The target was a thiopurine S-methyltransferase from Verrucomicrobiota, and the binder was a helical minibinder of 94 residues.

Target sequence: MTDWEDRWQRNDTPWDKGYGAPPLSEFLDEAGVELHQARRVLVPGCGSGHDVRELAGRGIGATGLDLSETAVAKARAVPRVGHEDYLSGNLFEADWRIGREFDAVWEHTCFCAIDPSLRPAYARAMAEILPVGGHLVGLYFLTPWDPGEQEEGPPFAATREEIVELLSPWFELRKDRMPGRAYPGREGREWLAVFGRRNRPNPGVAESDLLA

Starting binder: NRDELLERTRERFLELLAEKVEELARRAKNPDEARAFRELYEALREGVITIEELIEAVKAQARGLPPERRKRFVRNLFDEMQGLWDQAREERRQ

The predicted pose of the binder on its target:
């Protein structure tokens, strides 16, 4: 299991590119109604807060959540640009979100950073966070490794089909694309998807998965 | 507006939490613990503390439990509190 706090303390953060994800900017420039109209967007795994501030700079209320206290401290040290805030907490626990409501999530590099054995917990957490009618907007890093590379994650690879199936108990894929913009080196490796929180359980899902 | 809806949700959440607080007080190991739960609830209801401050106080009080029991107690309690919030939010929609 990766010790993300230790990496932040050592300033060993190659994923922190120093600015918000170009596909986020692209999404917000071209449409992005699911984020523009949100009262509050959660950014899980926010790191030092670049995507949070990208949202806030456009007038969107945004809350960053990261397990690393060092990452959150770095995010809080940046002058505010709008209506953003940051929390230190574990995505898989309830304490950080009591009394807080979110109608959208911006997911970028959180999914690929967690051990694949925790993917069911991630899906459940997204469903618990987002009410019926909410949106999970994800920029998923599908192919972080070149063909022939020995994958040792994180980041952990995934396919569109795996992510759609994983989320299907609670979410319906509404639209998706391969982004036209990317950080250098990520061209063609990321998938932008908008999922809607279902009004009713997906038929065929085990009852225990719906009662969580 | 959204602020008014959030405040109505908070008010209903506090009503539901009162019932949970009494349950915890009945199961408390001693009268001091029962009183502590009730005092924290009243402080929250009166706006003297925030939900975040309540959470930290509960975690601090739970440090007297064995580690595995403490972890389970805290997780179960906060999952229940979130469930109460969700219930209050759903009732607001109706």
């Amino acid at each position: 299991m990766t010790d993300w706090e230790d990496r932040w303390q050592r300033n060993d953060t190659p994923w922190d590119k120093g600015y918000g994800a170009p596909p986020l900017s692209e999404f917000l420039d071209e449409a992005g109604v699911e984020l523009h109209q949100a009262r509050r967007v959660l950014v899980p795994g926010c790191g030092s807060g670049h995507d949070v501030r990208e949202l806030a700079g456009r007038g969107i209320g945004a809350t960053g959540l990261d397990l690393s206290e060092t990452a959150v401290a770095k995010a809080r040290a940046v002058p505010r640009v709008g209506h953003e805030d940051y929390l230190s907490g574990n995505l898989f626990e309830a304490d950080w979100r009591i009394g807080r409501e979110f109608d959208a999530v911006w997911e970028h590099t959180c999914f690929c950073a967690i051990d694949p054995s925790l993917r069911p917990a991630y899906a459940r957490a997204m469903a618990e966070i987002l009410p019926v009618g909410g949106h999970l907007v994800g920029l998923y890093f599908l192919t972080p490794w070149d063909p022939g590379e020995q994958e040792e994650g994180p980041p952990f690879a995934a396919t569109r089909e795996e992510i759609v199936e994983l989320l299907s108990p609670w979410f319906e894929l509404r639209k998706d694309r391969m982004p036209g913009r990317a950080y250098p080196g990520r061209e063609g490796r990321e998938w932008l998807a908008v999922f809607g929180r279902r009004n009713r359980p997906n038929p065929g899902v085990a009852e225990s998965d719906l009662l969580a | 507006n959204r602020d008014e809806l959030l405040e109505r949700t908070r008010e209903r959440f506090l009503e539901l939490l009162a019932e949970k607080v009494e349950e915890l007080a009945r199961r408390a190991k001693n009268p001091d613990e029962a009183r502590a739960f009730r005092e924290l609830y009243e402080a929250l209801r009166e706006g003297v503390i925030t939900i975040e401050e309540l959470i930290e106080a509960v975690k601090a009080q739970a440090r007297g439990l064995p580690p595995e029991r403490r972890k389970r107690f805290v997780r179960n309690l906060f999952d229940e509190m979130q469930g109460l919030w969700d219930q209050a939010r759903e009732e607001r929609r109706q």

The site centred on the target's stretch from Glu93 to Asp103. Ala94, Asp95 and Arg97 lay in helix, and a loop continued through Ile98, Gly99, Arg100 and Glu101, with Arg39, Glu128 and Pro131 nearby. The binder met this largely polar surface with helices 1, 3 and 4. All structures here were computed, and every change in binding reflects how a structure prediction model rated the interface, with nothing measured.

## Variant 1: D3W and W85S

With D3W and W85S together, the binder scored far below the starting design, the first incumbent. Its Asp3, in helix 1, had formed a salt bridge with the target's Arg39. Its Trp85, in helix 4, had rested against Gly99 and Glu101 and hydrogen-bonded to the latter. The variant could not be placed reliably, and either the lost charge or the lost ring might have been responsible.

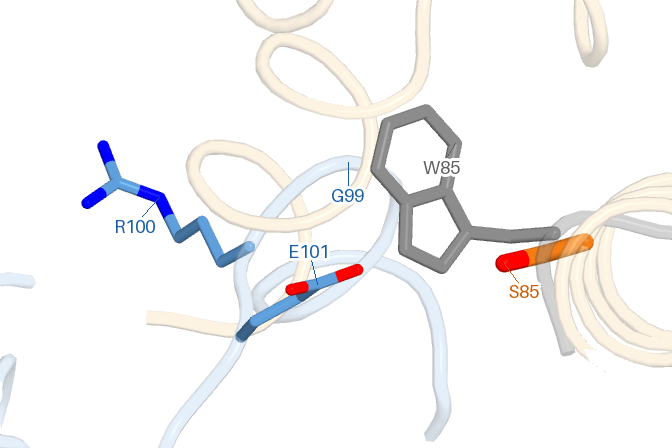
W85S overlaid on the earlier pose near Gly99, Arg100 and Glu101, with the old side chain gray, the new one orange and target residues blue. Only one of the repeated predictions is pictured each time, with dashes for its possible hydrogen bonds; only those that persist from model to model count as bonds in the text.

## Variant 2: I51L and M81K

Pairing I51L with M81K made the modelled interaction much weaker, leaving no trustworthy pose. The binder's Ile51, in helix 3, and Met81, in helix 4, had both leaned on the target's Ile98. Lysine would bring a charge into that hydrophobic cluster, while leucine would alter its shape. The pair could not show which mattered more.

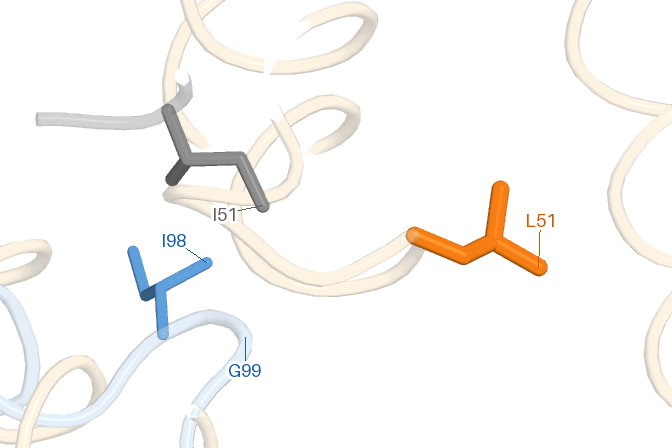
I51L overlaid on the earlier pose beside the target's Ile98 and Gly99.

## Variant 3: Q82R

Q82R scored about level with the incumbent and was not kept. In helix 4, Gln82 had lain against the target's Arg97. Arginine reached Ala94 and Ile98 as well, but put its positive charge close to that of Arg97. The extra packing and the repulsion may have cancelled.

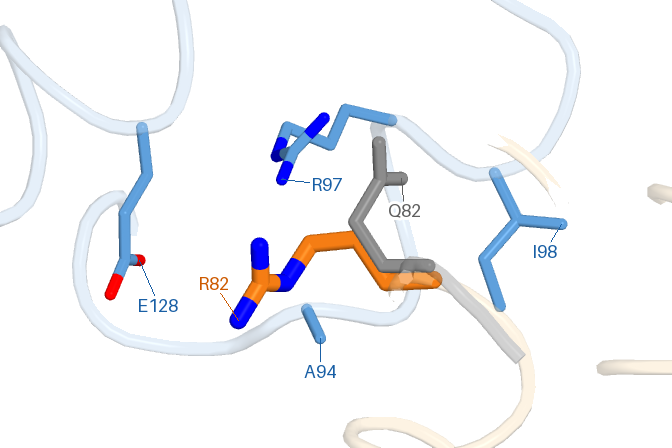
Q82R with the target's Ala94, Arg97, Ile98 and Glu128.

## Variant 4: D86Q

D86Q outperformed the starting design in silico and became the incumbent. Asp86, in helix 4, had made no consistent contact with the target, and glutamine only grazed Arg97 and Glu128. So little contact hardly explained the gain, although removing a negative charge near Glu128 may have helped.

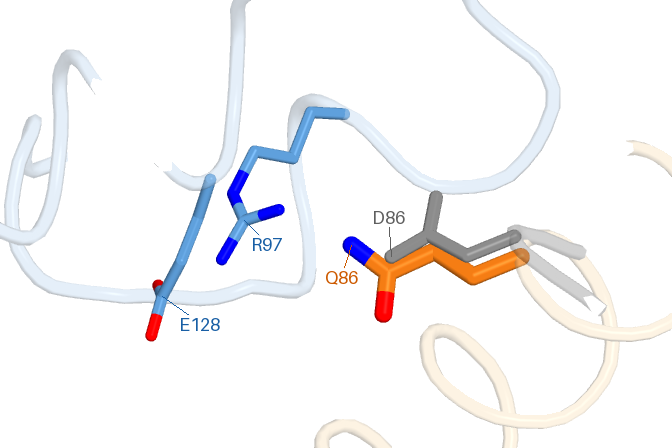
D86Q with the target's Arg97 and Glu128.

## Variant 5: I55Y

The I55Y variant was expected to be a far weaker binder than the incumbent. From helix 3, Ile55 had sat against the target's Asp95 and Ile98. With tyrosine there, no dependable pose emerged. The long aromatic side chain probably did not fit a space suited to a compact, branched one.

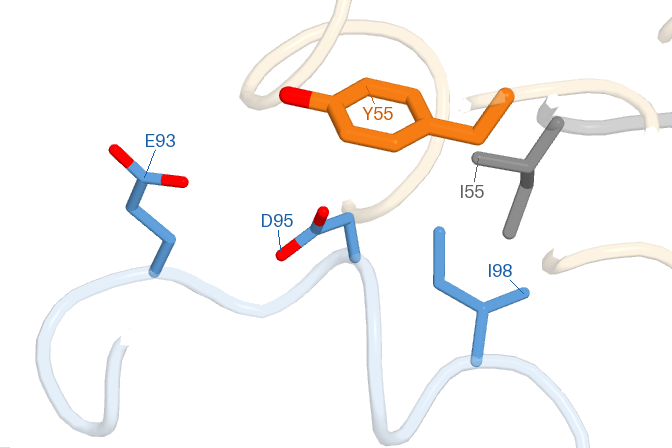
I55Y with the target's Glu93, Asp95 and Ile98.

## Variant 6: I51L and K59R

Together, I51L and K59R underperformed heavily in silico, though both swaps in helix 3 were conservative. Leu51 still touched the target's Ile98, and Arg59 kept the salt bridge that lysine had made with Asp95, so the contacts did not explain the drop. Both variants carrying I51L had now fared poorly, which cast suspicion on it, but it was never tested alone.

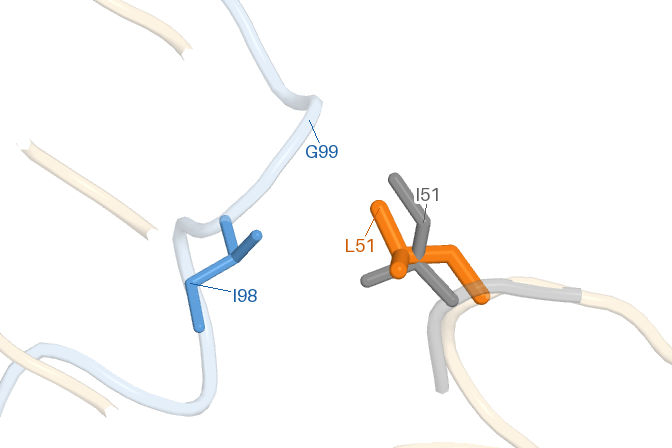
I51L with the target's Ile98 and Gly99.

## Variant 7: W85M

The modelled interaction became far weaker with W85M. The binder's Trp85 had covered the target's Gly99 and Glu101, and the methionine variant found no convincing position on the target. Hydrophobicity alone seemed insufficient here. Glycine leaves the backbone accessible, and a broad, flat ring can lie against it more fully than a thin, flexible chain.

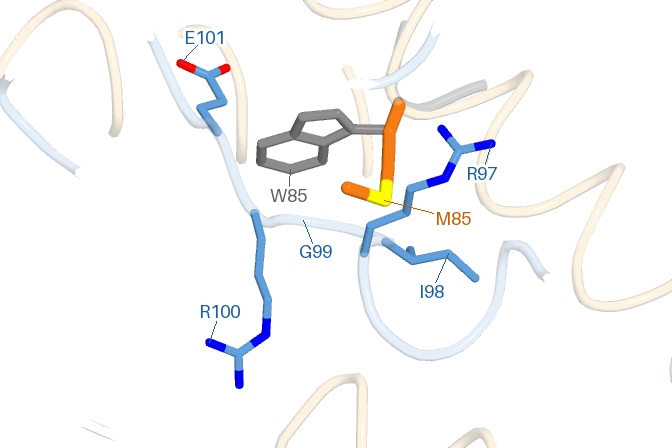
W85M overlaid on the earlier pose along the target's Arg97 to Glu101.

## Variant 8: K59E

K59E scored far below the incumbent. The swap reversed the charge of the binder's Lys59, which had formed a salt bridge with the target's Asp95, and the predicted pose became unreliable. An attraction had presumably turned into repulsion between two carboxylates.

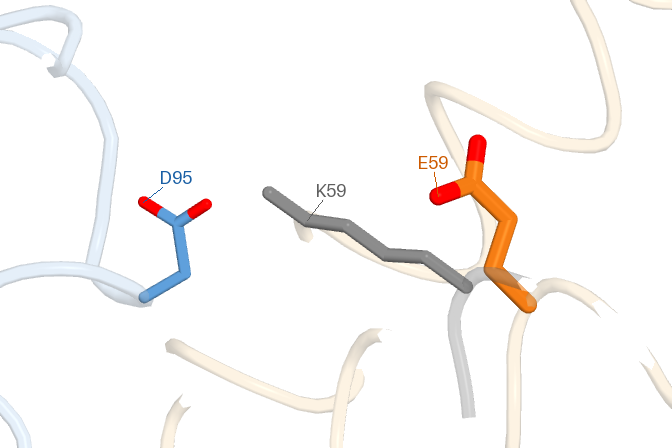
K59E overlaid on the earlier pose beside the target's Asp95.

## Variant 9: Q82L

With Q82L, the design was expected to be a stronger binder, and it took over as the incumbent, retaining D86Q. By this stage the binder's Gln82 already touched the target's Ala94, Arg97 and Ile98, and leucine met the same residues. The gain therefore seemed to come from chemistry. A methyl group, an isoleucine and the aliphatic stem of an arginine offer a nonpolar surface, which leucine could cover without burying an amide or adding the charge that Arg82 had brought.

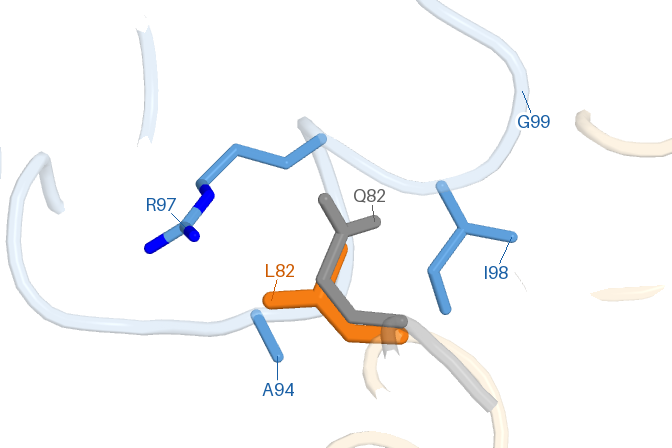
Q82L with the target's Ala94, Arg97, Ile98 and Gly99.

## Variant 10: R89Y

R89Y underperformed the incumbent by a wide margin in silico. Arg89, in helix 4, had rested against the target's Glu101, whereas the tyrosine variant had no well-defined pose. The swap both removed a positive charge beside an acidic residue and introduced a rigid ring, and this result alone could not separate the two effects.

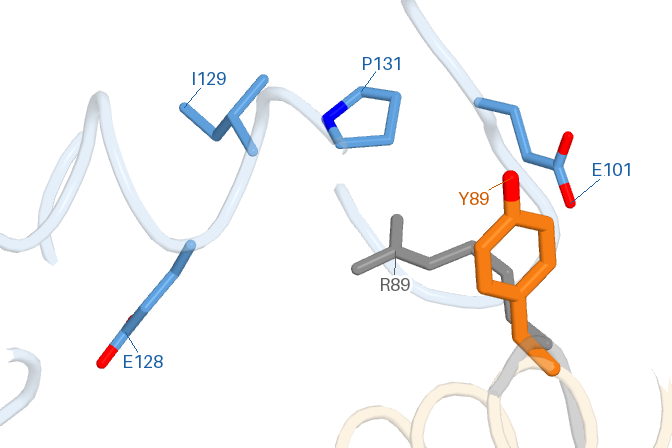
R89Y overlaid on the earlier pose near the target's Glu101, Glu128, Ile129 and Pro131.

## Variant 11: D79R and R89V

Combining D79R and R89V, both in helix 4, made the modelled interaction stronger, and both were carried into the new incumbent. The swapped residues themselves offered little explanation. Asp79 had only brushed the target's Ala94, and Arg79 sat near the like charge of Arg97. Val89 scarcely reached Glu101, against which arginine had packed.

The new contacts appeared elsewhere. The binder's Arg10, in helix 1, now lay against Gly99 and hydrogen-bonded to its backbone, while Trp85 also reached Ile98. The binder may have settled more closely onto the loop, though neither swap could be credited alone. Since arginine proved dispensable at position 89 in this combination, tyrosine's bulk became the likelier reason for its poor showing.

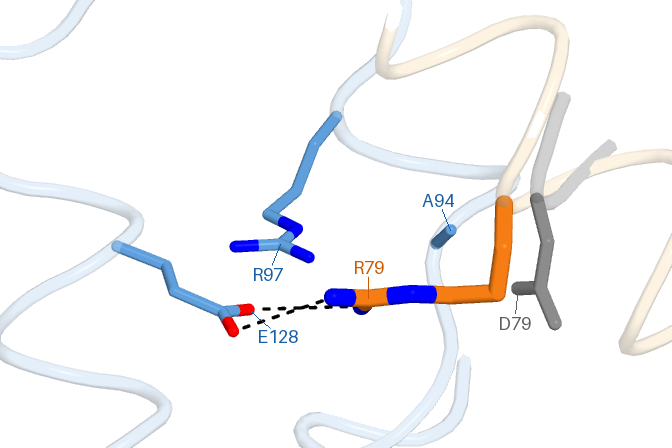
D79R with the target's Ala94, Arg97 and Glu128.

## Variant 12: R79W and W85Q

The variant bearing R79W and W85Q scored far below the incumbent and could not be positioned with any certainty. Removing Arg79 took a like charge away from the target's Arg97, but added a large ring. Meanwhile Trp85 had spanned Ile98, Gly99, Arg100 and Glu101, with a hydrogen bond to the Arg100 backbone. Given W85M, its loss was the likelier cause, although R79W may have contributed.

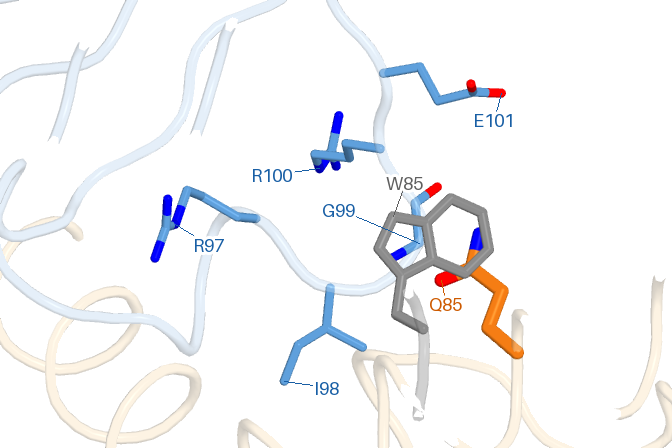
W85Q overlaid on the earlier pose along the target's Arg97 to Glu101.

## Variant 13: W85R

On its own, W85R was expected to yield a much weaker binder. Arginine is long, has a planar tip and could in principle pair with the target's Glu101, yet no credible pose was found. A charged, flexible side chain apparently could not replace the tryptophan's broad contact from Ile98 to Glu101.

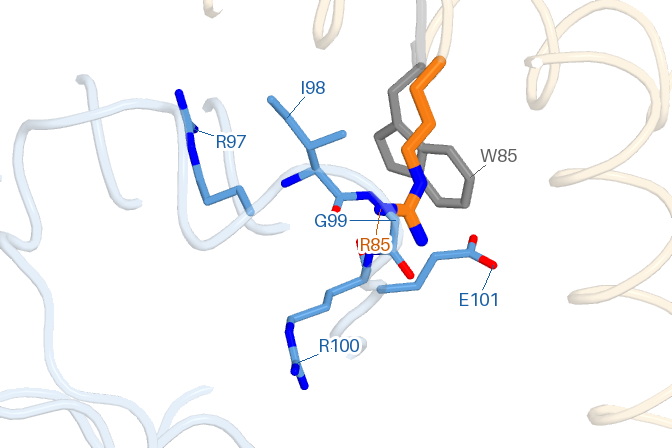
W85R overlaid on the earlier pose along the target's Arg97 to Glu101.

## Variant 14: W85N

W85N sharply weakened the modelled interaction, and the binder's placement was again uncertain. Asparagine can donate a hydrogen bond, as Trp85 had to the target's Arg100 backbone, but it is much shorter and offers little nonpolar surface. The position seemed to need the indole's size, flatness and donor together.

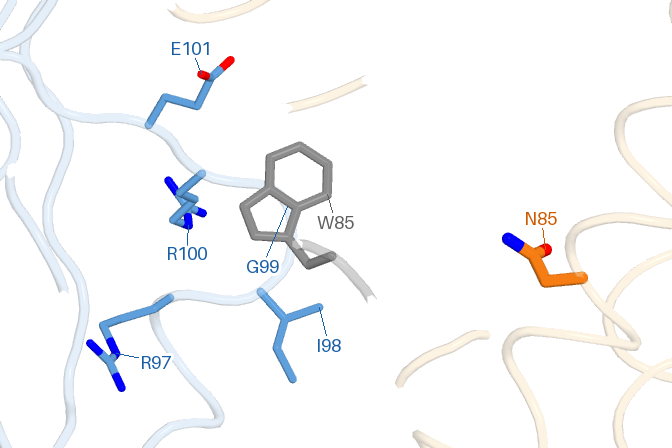
W85N overlaid on the earlier pose along the target's Arg97 to Glu101.

## Variant 15: R10K

R10K underperformed in silico, clearly though not drastically. The binder's Arg10 had packed against the target's Gly99 and hydrogen-bonded to its backbone, whereas lysine made only glancing contact. Leu6, also in helix 1, lost its contact with Glu101. Since the charge was unchanged, the reach and hydrogen-bonding geometry of the guanidinium group were probably what counted.

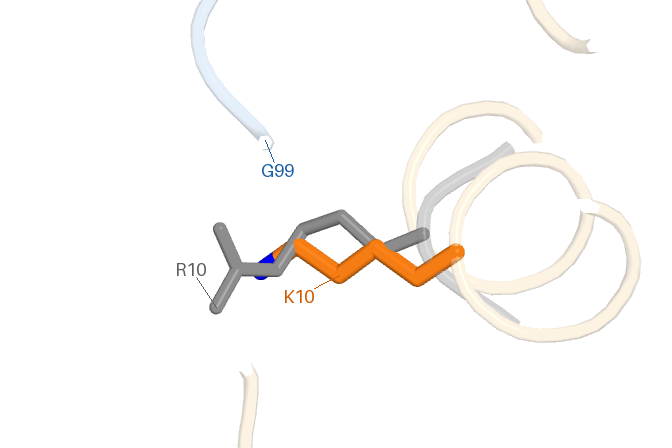
R10K with the target's Gly99.

## Variant 16: E52G and L82M

With E52G and L82M, the design scored far below the incumbent. Glu52, in helix 3, had only skimmed the target's Arg100, and glycine made no lasting contact. Met82 kept leucine's neighbours, Ala94, Arg97 and Ile98. Elsewhere, however, Arg10 no longer packed against Gly99, and Trp85 lost both its contact with Ile98 and its hydrogen bond to the Arg100 backbone. Glycine may have loosened the helix, or methionine may have shifted the fit, but the swaps were not separated.

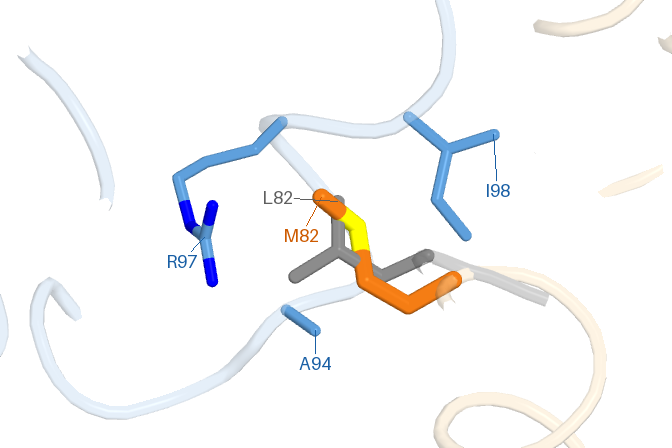
L82M with the target's Ala94, Arg97 and Ile98.

## What the target favored

The best design was variant 11, carrying D79R, Q82L, D86Q and R89V, all in helix 4. It scored far above the start, and its interface was predicted with confidence.

Final binder: NRDELLERTRERFLELLAEKVEELARRAKNPDEARAFRELYEALREGVITIEELIEAVKAQARGLPPERRKRFVRNLFREMLGLWQQAVEERRQ

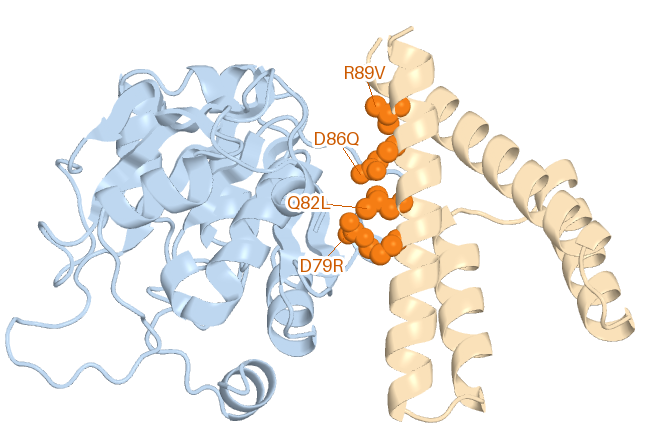
The final complex, with the target pale blue, the binder pale orange and the side chains that differ from the start shown as orange spheres.

The predictions favored a hydrophobic enclosure around the target's Ile98, supplied by the binder's Phe13, Ile51, Phe78, Met81, Leu82 and Trp85, with compact Ile55 alongside on Asp95. Leucine suited position 82 better than glutamine. The target's loop called for tryptophan at binder position 85 and preferred arginine to lysine at 10, both hydrogen-bonding to its backbone.

Complementary charges surrounded this core. The binder's Lys59 paired with Asp95, Arg2 with Asp103, Asp3 with Arg39 and Arg92 with Glu101, though only Lys59 was tested alone. At the margin, the model preferred glutamine to aspartate at binder position 86, and favored Arg79 and Val89 as a pair.

The predictions argued most firmly against replacing Trp85, putting an acid at 59, or placing a bulky tyrosine at 55 or 89. Changes at 51 and 81, or glycine at 52, looked risky on the less certain evidence of paired swaps.